Substitutions in a minibinder against mitochondrial ribosomal protein uS7m

The target is small ribosomal subunit protein uS7m from Chromadorea, possibly a single domain of it.

Target sequence: MTTKLARFAQKRWISSTTSTSNMYDPRVFRDPVTNVQELRKPLDSDDERNFLFLKAMKSDATPVFYRDHVIDKLIRVCTKDGEKETSRKNVLSALEIIKRRQYKAWAKASEEEKKSIELDPFLVAKKGIKNCHPLMKLQGVTRGGTTYQVPFPIEEPEAEFRAMKMMRDICRVRSKHGETHFKDILATELLAASQNEGSTIQAKQELHKTCEANRAYAHYRA

Starting binder sequence: QNPLDRVYAYYKRLYLRLRRAARENPGDEDAQRKYRNFRRWFLRFEKIYLRYMARERRERGENQ

This is the structural model for those sequences.
């Protein structure tokens, strides 16, 4: 008589946990929070999720929280030879590395310093890319057989692409020569850029210095 | 010092010169064309530059 009830309970639990489009393991994460203020709260320092990787994606699913426009664009920009899944793994791994570094820094920080440490790796990466946005580009204008590199303002979508491309190219070169994996270099560069530091920020600054030097070519745009 | 400050100052002076030439010579199609072409992207650049400078002041104030 008693064995029949145990089988029903077991079936119900298994079926209720097996399918989600969000790619989060429900055993690791709390139920979805619908309050925006609660979504922005940091996890408790003891929360197991501070130490876990981003959930491994099933081969046929994309997590809903990975639909951030900036991160999706970064994945596309970092894609090589059409291998988008390799790029996605590298970018998401870089975010995991940032998450762990920021939590480690936060745990060791004084209470005053904790206020300035951003724990969300998506916000760190987005701030890093935003700080790398150039305001101008150099565009060739041919007059009298000579091509002049004329400073030209750029809109935010192109500025975002150029920031991502600069960072990608720097990280690829360093990965080749430095013997360090691309994901580790990208994480370091995104973190540094979020603090207005690093090689990508320097590249932006050099571009703007060239725009200053070439400012007199503006009349070729008139 | 931000190198774009000098870019902005130069571009602003060029904009004002082209505007004056167009206003003083309404029948000069070359002056009108130069002003219209430069005005459109200069005003866009000015908006981008001023927004960036406002952000820079806010971030410096937050760090002080």
């Amino acid at each position: 008589m008693t064995t029949k009830l145990a089988r029903f309970a077991q079936k119900r639990w298994i079926s209720s946990t097996t399918s989600t489009s969000n790619m989060y393991d429900p055993r690791v994460f709390r139920d979805p929070v619908t309050n925006v203020q609660e979504l922005r709260k940091p996890l408790d320092s003891d929360d197991e999720r501070n130490f876990l990787f981003l959930k491994a994606m099933k081969s046929d699913a994309t997590p809903v929280f990975y639909r951030d426009h900036v991160i999706d664009k970064l994945i596309r920009v970092c894609t090589k030879d059409g291998e988008k899944e390799t790029s996605r793994k590298n970018v998401l791994s870089a975010l995991e590395i940032i998450k762990r570094r920021q939590y480690k820094a936060w745990a060791k920080a004084s209470e005053e310093e904790k206020k300035s440490i951003e724990l969300d790796p998506f916000l760190v990466a987005k701030k890093g890319i935003k700080n790398c946005h150039p305001l101008m580009k150099l565009q060739g204008v041919t007059r009298g057989g000579t091509t002049y590199q004329v400073p030209f303002p750029i809109e935010e979508p192109e500025a975002e692409f150029r920031a991502m491309k600069m960072m990608r190219d720097i990280c690829r070169v360093r990965s080749k020569h430095g013997e360090t994996h691309f994901k580790d270099i990208l994480a370091t560069e995104l973190l540094a850029a979020s603090q207005n530091e690093g090689s990508t920020i320097q590249a932006k600054q050099e571009l703007h210095k060239t725009c200053e030097a070439n400012r007199a070519y503006a009349h070729y745009r008139a | 010092q931000n190198p774009l400050d000098r870019v902005y100052a130069y571009y602003k002076r060029l904009y004002l010169r082209l505007r004056r030439a167009a206003r003083e010579n309404p029948g000069d199609e070359d002056a009108q064309r130069k002003y219209r072409n430069f005005r459109r992207w200069f005003l866009r650049f000015e908006k981008i530059y001023l927004r960036y400078m406002a952000r820079e002041r806010r971030e410096r104030g937050e760090n002080q």

All structures here are models, and the effects on binding are computed estimates that no experiment has tested.

The first step is p.Arg44Lys, in the binder's second helix, and its predicted effect on binding is favorable. Arg44 forms a salt bridge with target Glu155, whereas Lys44 keeps the positive charge but simply rests against that residue. Elsewhere, binder Arg55 comes into contact with target Lys130, and binder Trp41 loses touch with target Pro153. These changes do not clearly explain the gain, though they suggest that this salt bridge is dispensable. Lys44 enters the parent sequence, the best design so far and the basis for the next step.

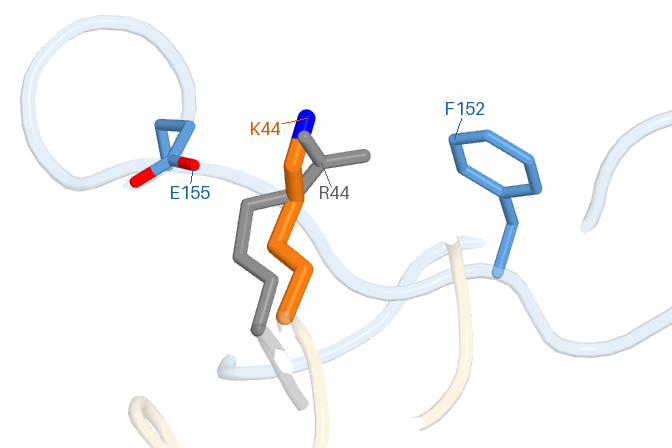
p.Arg44Lys beside target Phe152 and Glu155, with the old side chain in gray, the new one in orange and the target's residues in blue. Dashes in these pictures mark polar contacts in a single prediction; the text follows the consensus of the predictions, so the two can differ.

The next step, p.Leu4Ser in the first helix, probably makes a much worse binder. Leu4 lies against target Leu135, Met136 and His208, while the small, polar serine only grazes Leu135 and His208. Binder Tyr11 also loses its contact with target Arg215, and binder Lys34 its contact with target Ala222. New contacts from binder Trp41 to target Pro153 and from binder Tyr49 to target Leu135 do not compensate. The likely cost is the loss of a well-fitted nonpolar side chain over a greasy patch of the target. The parent sequence keeps Leu4.

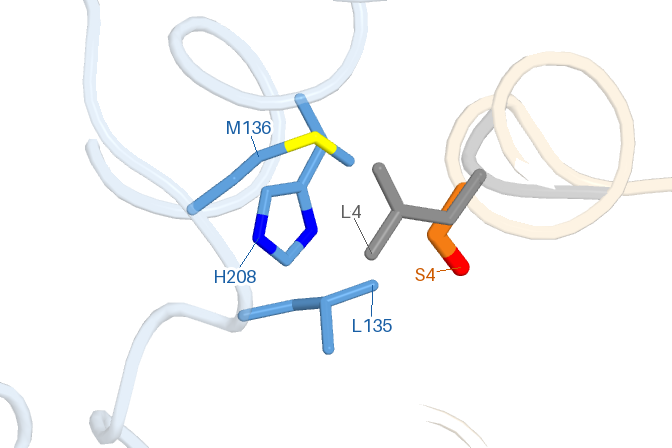
p.Leu4Ser with target Leu135, Met136 and His208.

For p.Tyr10Ile, the computation gives far weaker binding to the target. Tyr10, in the first helix, lays its ring against the helical target residues Arg215 and Ala216. With isoleucine, the binder cannot be placed on the target with confidence, so there are no reliable new contacts to compare. A shorter, branched side chain may be unable to replace the broad face of the ring. Tyr10 stays.

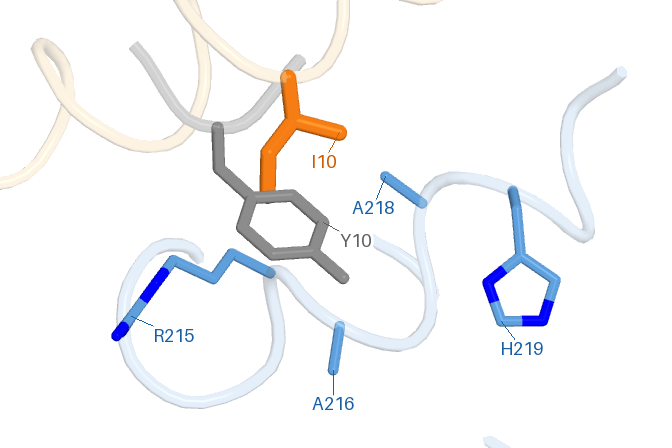
p.Tyr10Ile with target Arg215, Ala216, Ala218 and His219.

The modeled effect of p.Arg6Leu on binding is detrimental. Arg6, in the first helix, both leans on target Glu212 and forms a salt bridge with it. Leucine still touches the glutamate but cannot pair with its charge. The missing salt bridge plausibly accounts for the drop in this parent sequence, and the substitution is not kept.

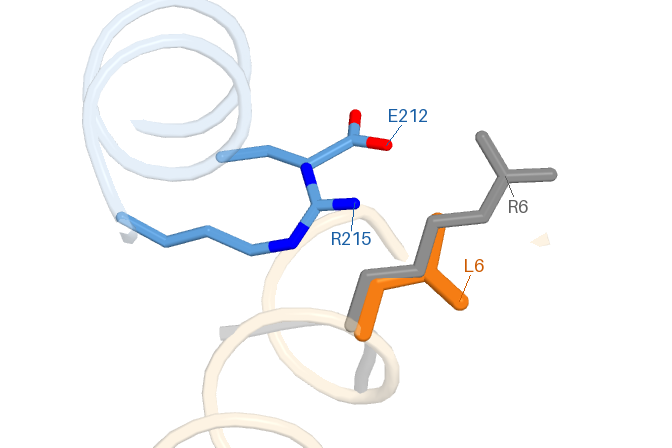
p.Arg6Leu with target Glu212 and Arg215.

The step p.Trp41Phe probably yields a better binder. Trp41, in the second helix, touches target Phe152 and Arg221. Phenylalanine holds both contacts and adds target Pro153, while nearby binder Phe38 gains a contact with Arg221. The smaller ring seems to fit more easily between the target's strand and helix, keeping an aromatic surface while letting its neighbor settle in. Phe41 joins Lys44 in the parent sequence.

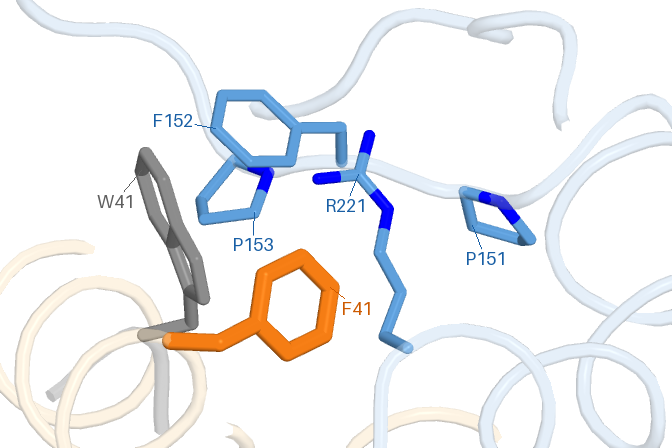
p.Trp41Phe with target Pro151, Phe152, Pro153 and Arg221.

With p.Phe38Leu, binding is computed to be weaker. Phe38, one turn from position 41, now covers target Ala218, Arg221 and Ala222 at the end of the target chain. Leucine makes no lasting contact with the target, and binder Ile48 also loses its contact with target Glu155. Being hydrophobic is apparently not enough here, and the reach and flat face of the ring seem to matter. The parent sequence retains Phe38.

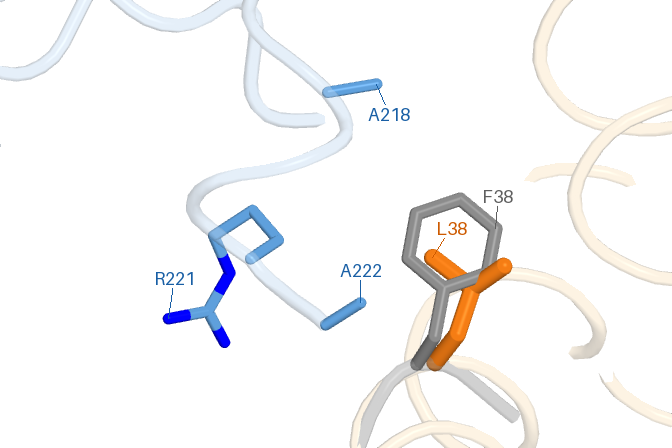
p.Phe38Leu with target Ala218, Arg221 and Ala222.

The predicted effect of p.Pro3Val, at the start of the first helix, is favorable. Pro3 contacts target His208, Lys209 and Glu212. Valine keeps His208 and Glu212 but exchanges Lys209 for Met136, a natural partner for its nonpolar branches. The surrounding interface adjusts too. Binder Asn2 meets target Leu135, binder Tyr10 forms a hydrogen bond with target His219, and binder Lys44 touches target Phe152. Meanwhile, binder Leu4 gives up target His208, and binder Val7 gives up target Cys211 and Glu212. The gain may therefore reflect a reseating of the binder as much as the valine's own contacts. Val3 is carried forward with Phe41 and Lys44.

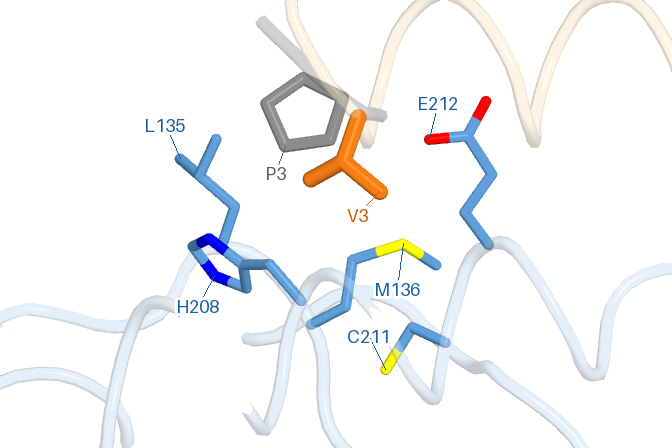
p.Pro3Val with target Leu135, Met136, His208, Cys211 and Glu212, the old binder being superimposed on the new pose.

Next comes p.Lys34Glu, which is likely to make a worse binder. Lys34, in the second helix, rests on Ala222, the last residue of the target sequence. The shorter, negatively charged glutamate finds no stable partner on the target. A salt bridge appears far away, between binder Glu59 and target Lys130, without rescuing the design. Lost reach is one possible cause, and repulsion from the carboxylate that ends the target chain is another. Lys34 remains.

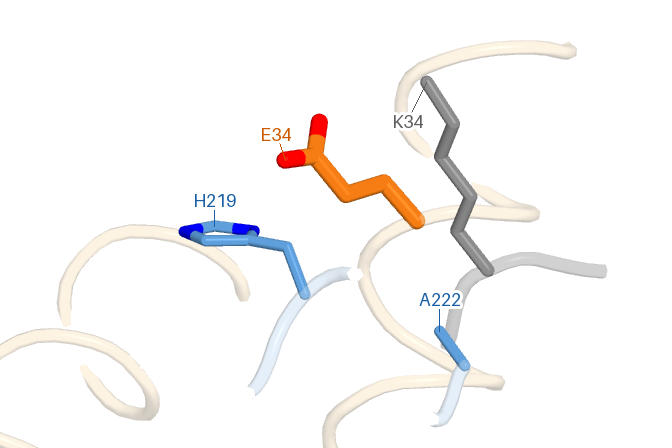
p.Lys34Glu with target His219 and Ala222.

When p.Arg6Leu is tried on the current parent sequence, computed binding is essentially unaltered. As before, leucine touches target Glu212 and the salt bridge disappears. This time, however, binder Val3 gains a contact with target Leu135, which may offset the loss. The value of the salt bridge thus seems to depend on the rest of the binder, since the same substitution was harmful before Val3 and Phe41 were present. With no gain to carry forward, Arg6 stays.

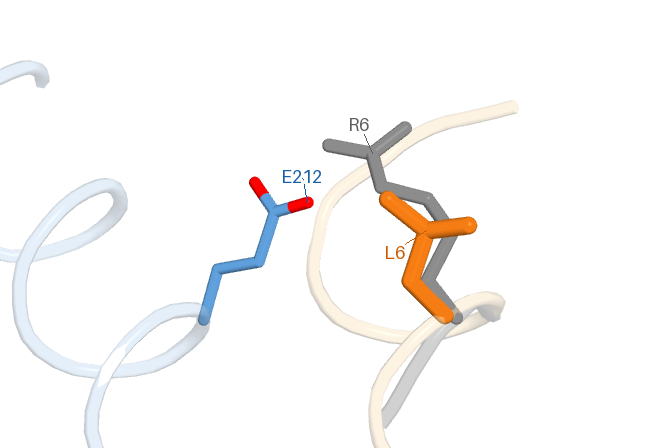
p.Arg6Leu with target Glu212.

The effect of p.Leu18Ile on binding is predicted to be about neutral. Position 18, in the first helix, lies at the edge of the interface, where leucine and isoleucine alike only brush target Ala222. The hydrogen bond from binder Tyr10 to target His219 disappears with little consequence, which suggests that it is not essential. The parent sequence is unchanged.

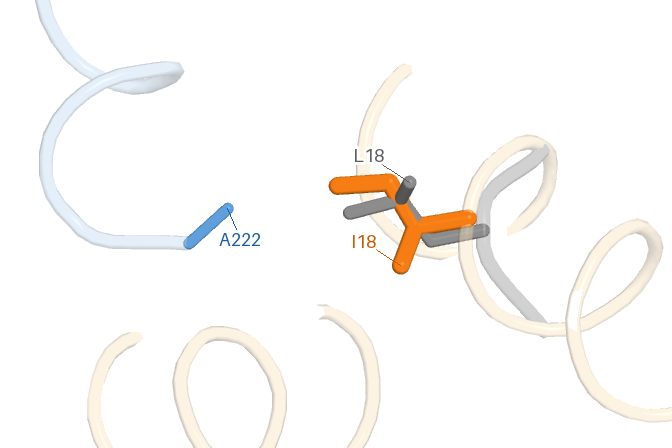
p.Leu18Ile with target Ala222.

The step p.Ile48Trp probably gives a worse binder. Ile48, in the second helix, sits against target Phe152, Pro153 and Glu155. Tryptophan keeps Pro153 and Glu155 but trades Phe152, in the strand, for Ile154 in the adjoining loop. The bulky ring may be unable to occupy the place beside Phe152 that suits the compact isoleucine. Ile48 is retained.

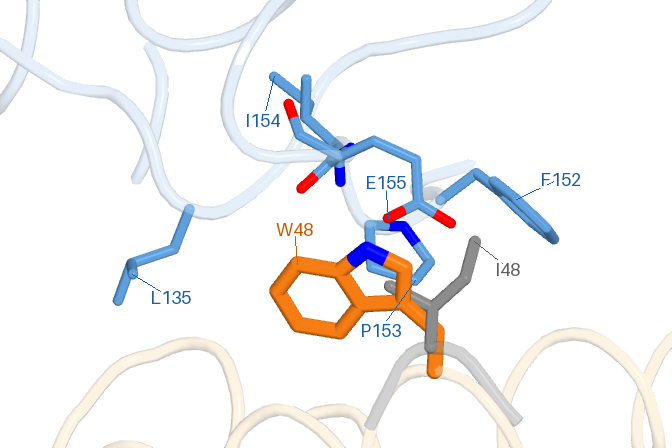
p.Ile48Trp with target Leu135, Phe152, Pro153, Ile154 and Glu155.

For p.Lys44Ala, computed binding stays about the same. In this parent sequence Lys44 touches target Phe152, and alanine does so with only a methyl group. Elsewhere, binder Glu59 forms a salt bridge with target Lys130. Position 44 appears to need neither length nor positive charge, so the earlier gain may have come more from removing arginine than from adding lysine. Lys44 stays in place.

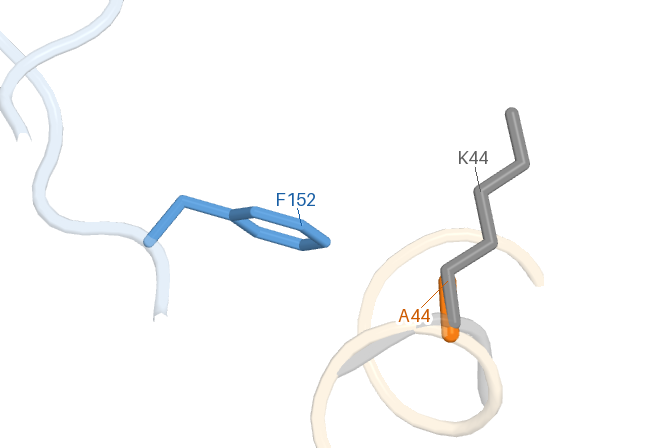
p.Lys44Ala with target Phe152.

The modeled effect of p.Leu14Lys is detrimental. Leu14, in the first helix, lies on target Ala218 and His219, whereas lysine makes only glancing contact with His219. Binder Tyr11 switches its hydrogen bond from the backbone of target Pro151 to that of target Arg215, and binder Phe41 reaches target Ala218. Binder Tyr10 loses its hydrogen bond to His219, and binder Lys34 leaves target Ala222. A flexible, charged side chain probably covers this surface poorly and unsettles its neighbors. The parent sequence keeps Leu14.

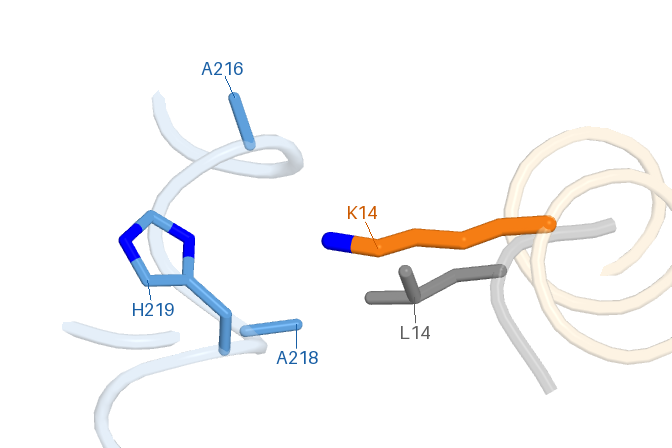
p.Leu14Lys with target Ala216, Ala218 and His219.

At the same position, p.Leu14Phe is probably a neutral change for binding. Phenylalanine keeps the leucine's contact with target His219 and exchanges Ala218 for Ala222. Taken with the lysine result, this suggests that the site wants nonpolar bulk but is lenient about its shape. The substitution brings no clear advantage and is not adopted.

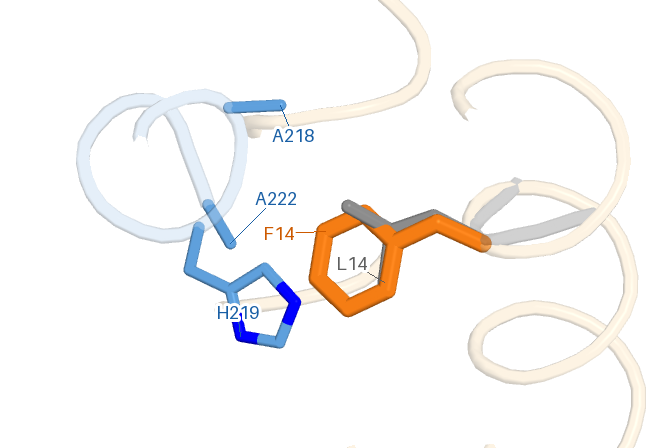
p.Leu14Phe with target Ala218, His219 and Ala222.

With p.Leu4Tyr, the computation gives weaker binding. Tyrosine touches target Leu135 and Met136 just as leucine does, but contacts are lost elsewhere: binder Asn2 leaves Leu135, and binder Phe45 and Ile48 both leave target Phe152. The larger ring may prop the binder away from the strand. Since serine also fares badly, position 4 seems to call for a nonpolar side chain of about leucine's size. Leu4 stays.

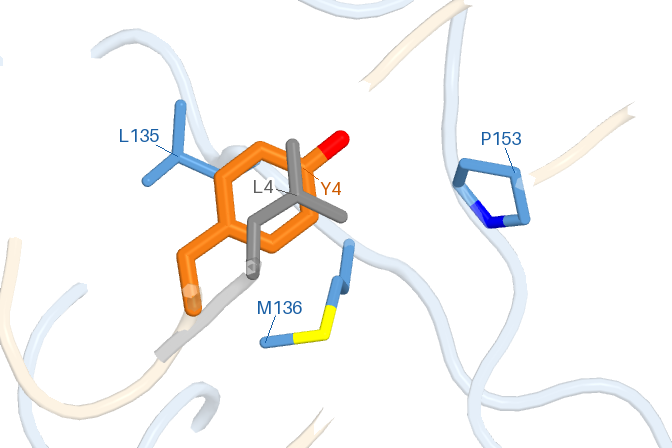
p.Leu4Tyr with target Leu135, Met136 and Pro153.

The best design overall is p.Pro3Val + p.Trp41Phe + p.Arg44Lys. It is predicted to bind far better than the starting design, and its interface is modeled with confidence.

Final binder sequence: QNVLDRVYAYYKRLYLRLRRAARENPGDEDAQRKYRNFRRFFLKFEKIYLRYMARERRERGENQ

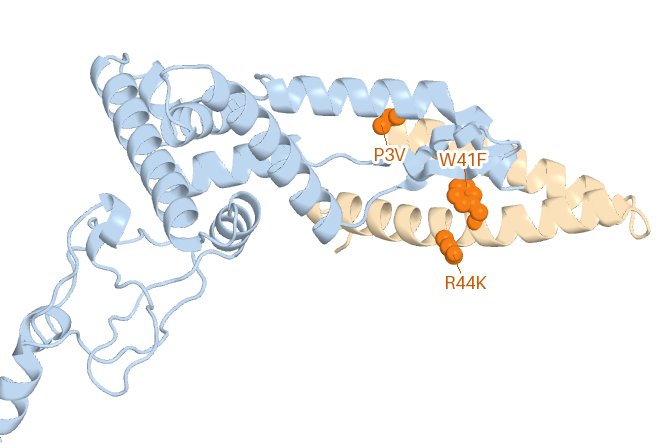
The whole final complex, with the target in pale blue, the binder in pale orange and the side chains that differ from the start as orange spheres.

Against this target, the predictions favor a binder that covers both the patch around Leu135, Met136, Phe152 and Pro153 and the helix running from His208 to Arg221. On the binder's first helix, they favor medium-sized nonpolar residues against target Met136, with valine at position 3 and leucine at 4. Further along, they favor a tyrosine ring at 10 over target Arg215 and Ala216, and leucine or phenylalanine at 14 beside target His219. On the second helix, the preferred residues are lysine at 34 against target Ala222, phenylalanine at 38 and 41 by target Arg221, and compact isoleucine at 48 against target Phe152.

Binder Val7, Tyr11, Phe45 and Tyr52 also line the final modeled interface, and binder Arg51 and Arg55 form salt bridges with target Glu155 and Glu156, but none of these was varied. Arginine at binder position 6, opposite target Glu212, is the safer choice, although its benefit depends on context. Position 18 accepts isoleucine, and position 44 accepts alanine as readily as lysine. The predictions argue against serine or tyrosine at 4, replacing the rings at 10 and 38 with isoleucine and leucine respectively, lysine at 14, glutamate at 34, and tryptophan at 41 or 48.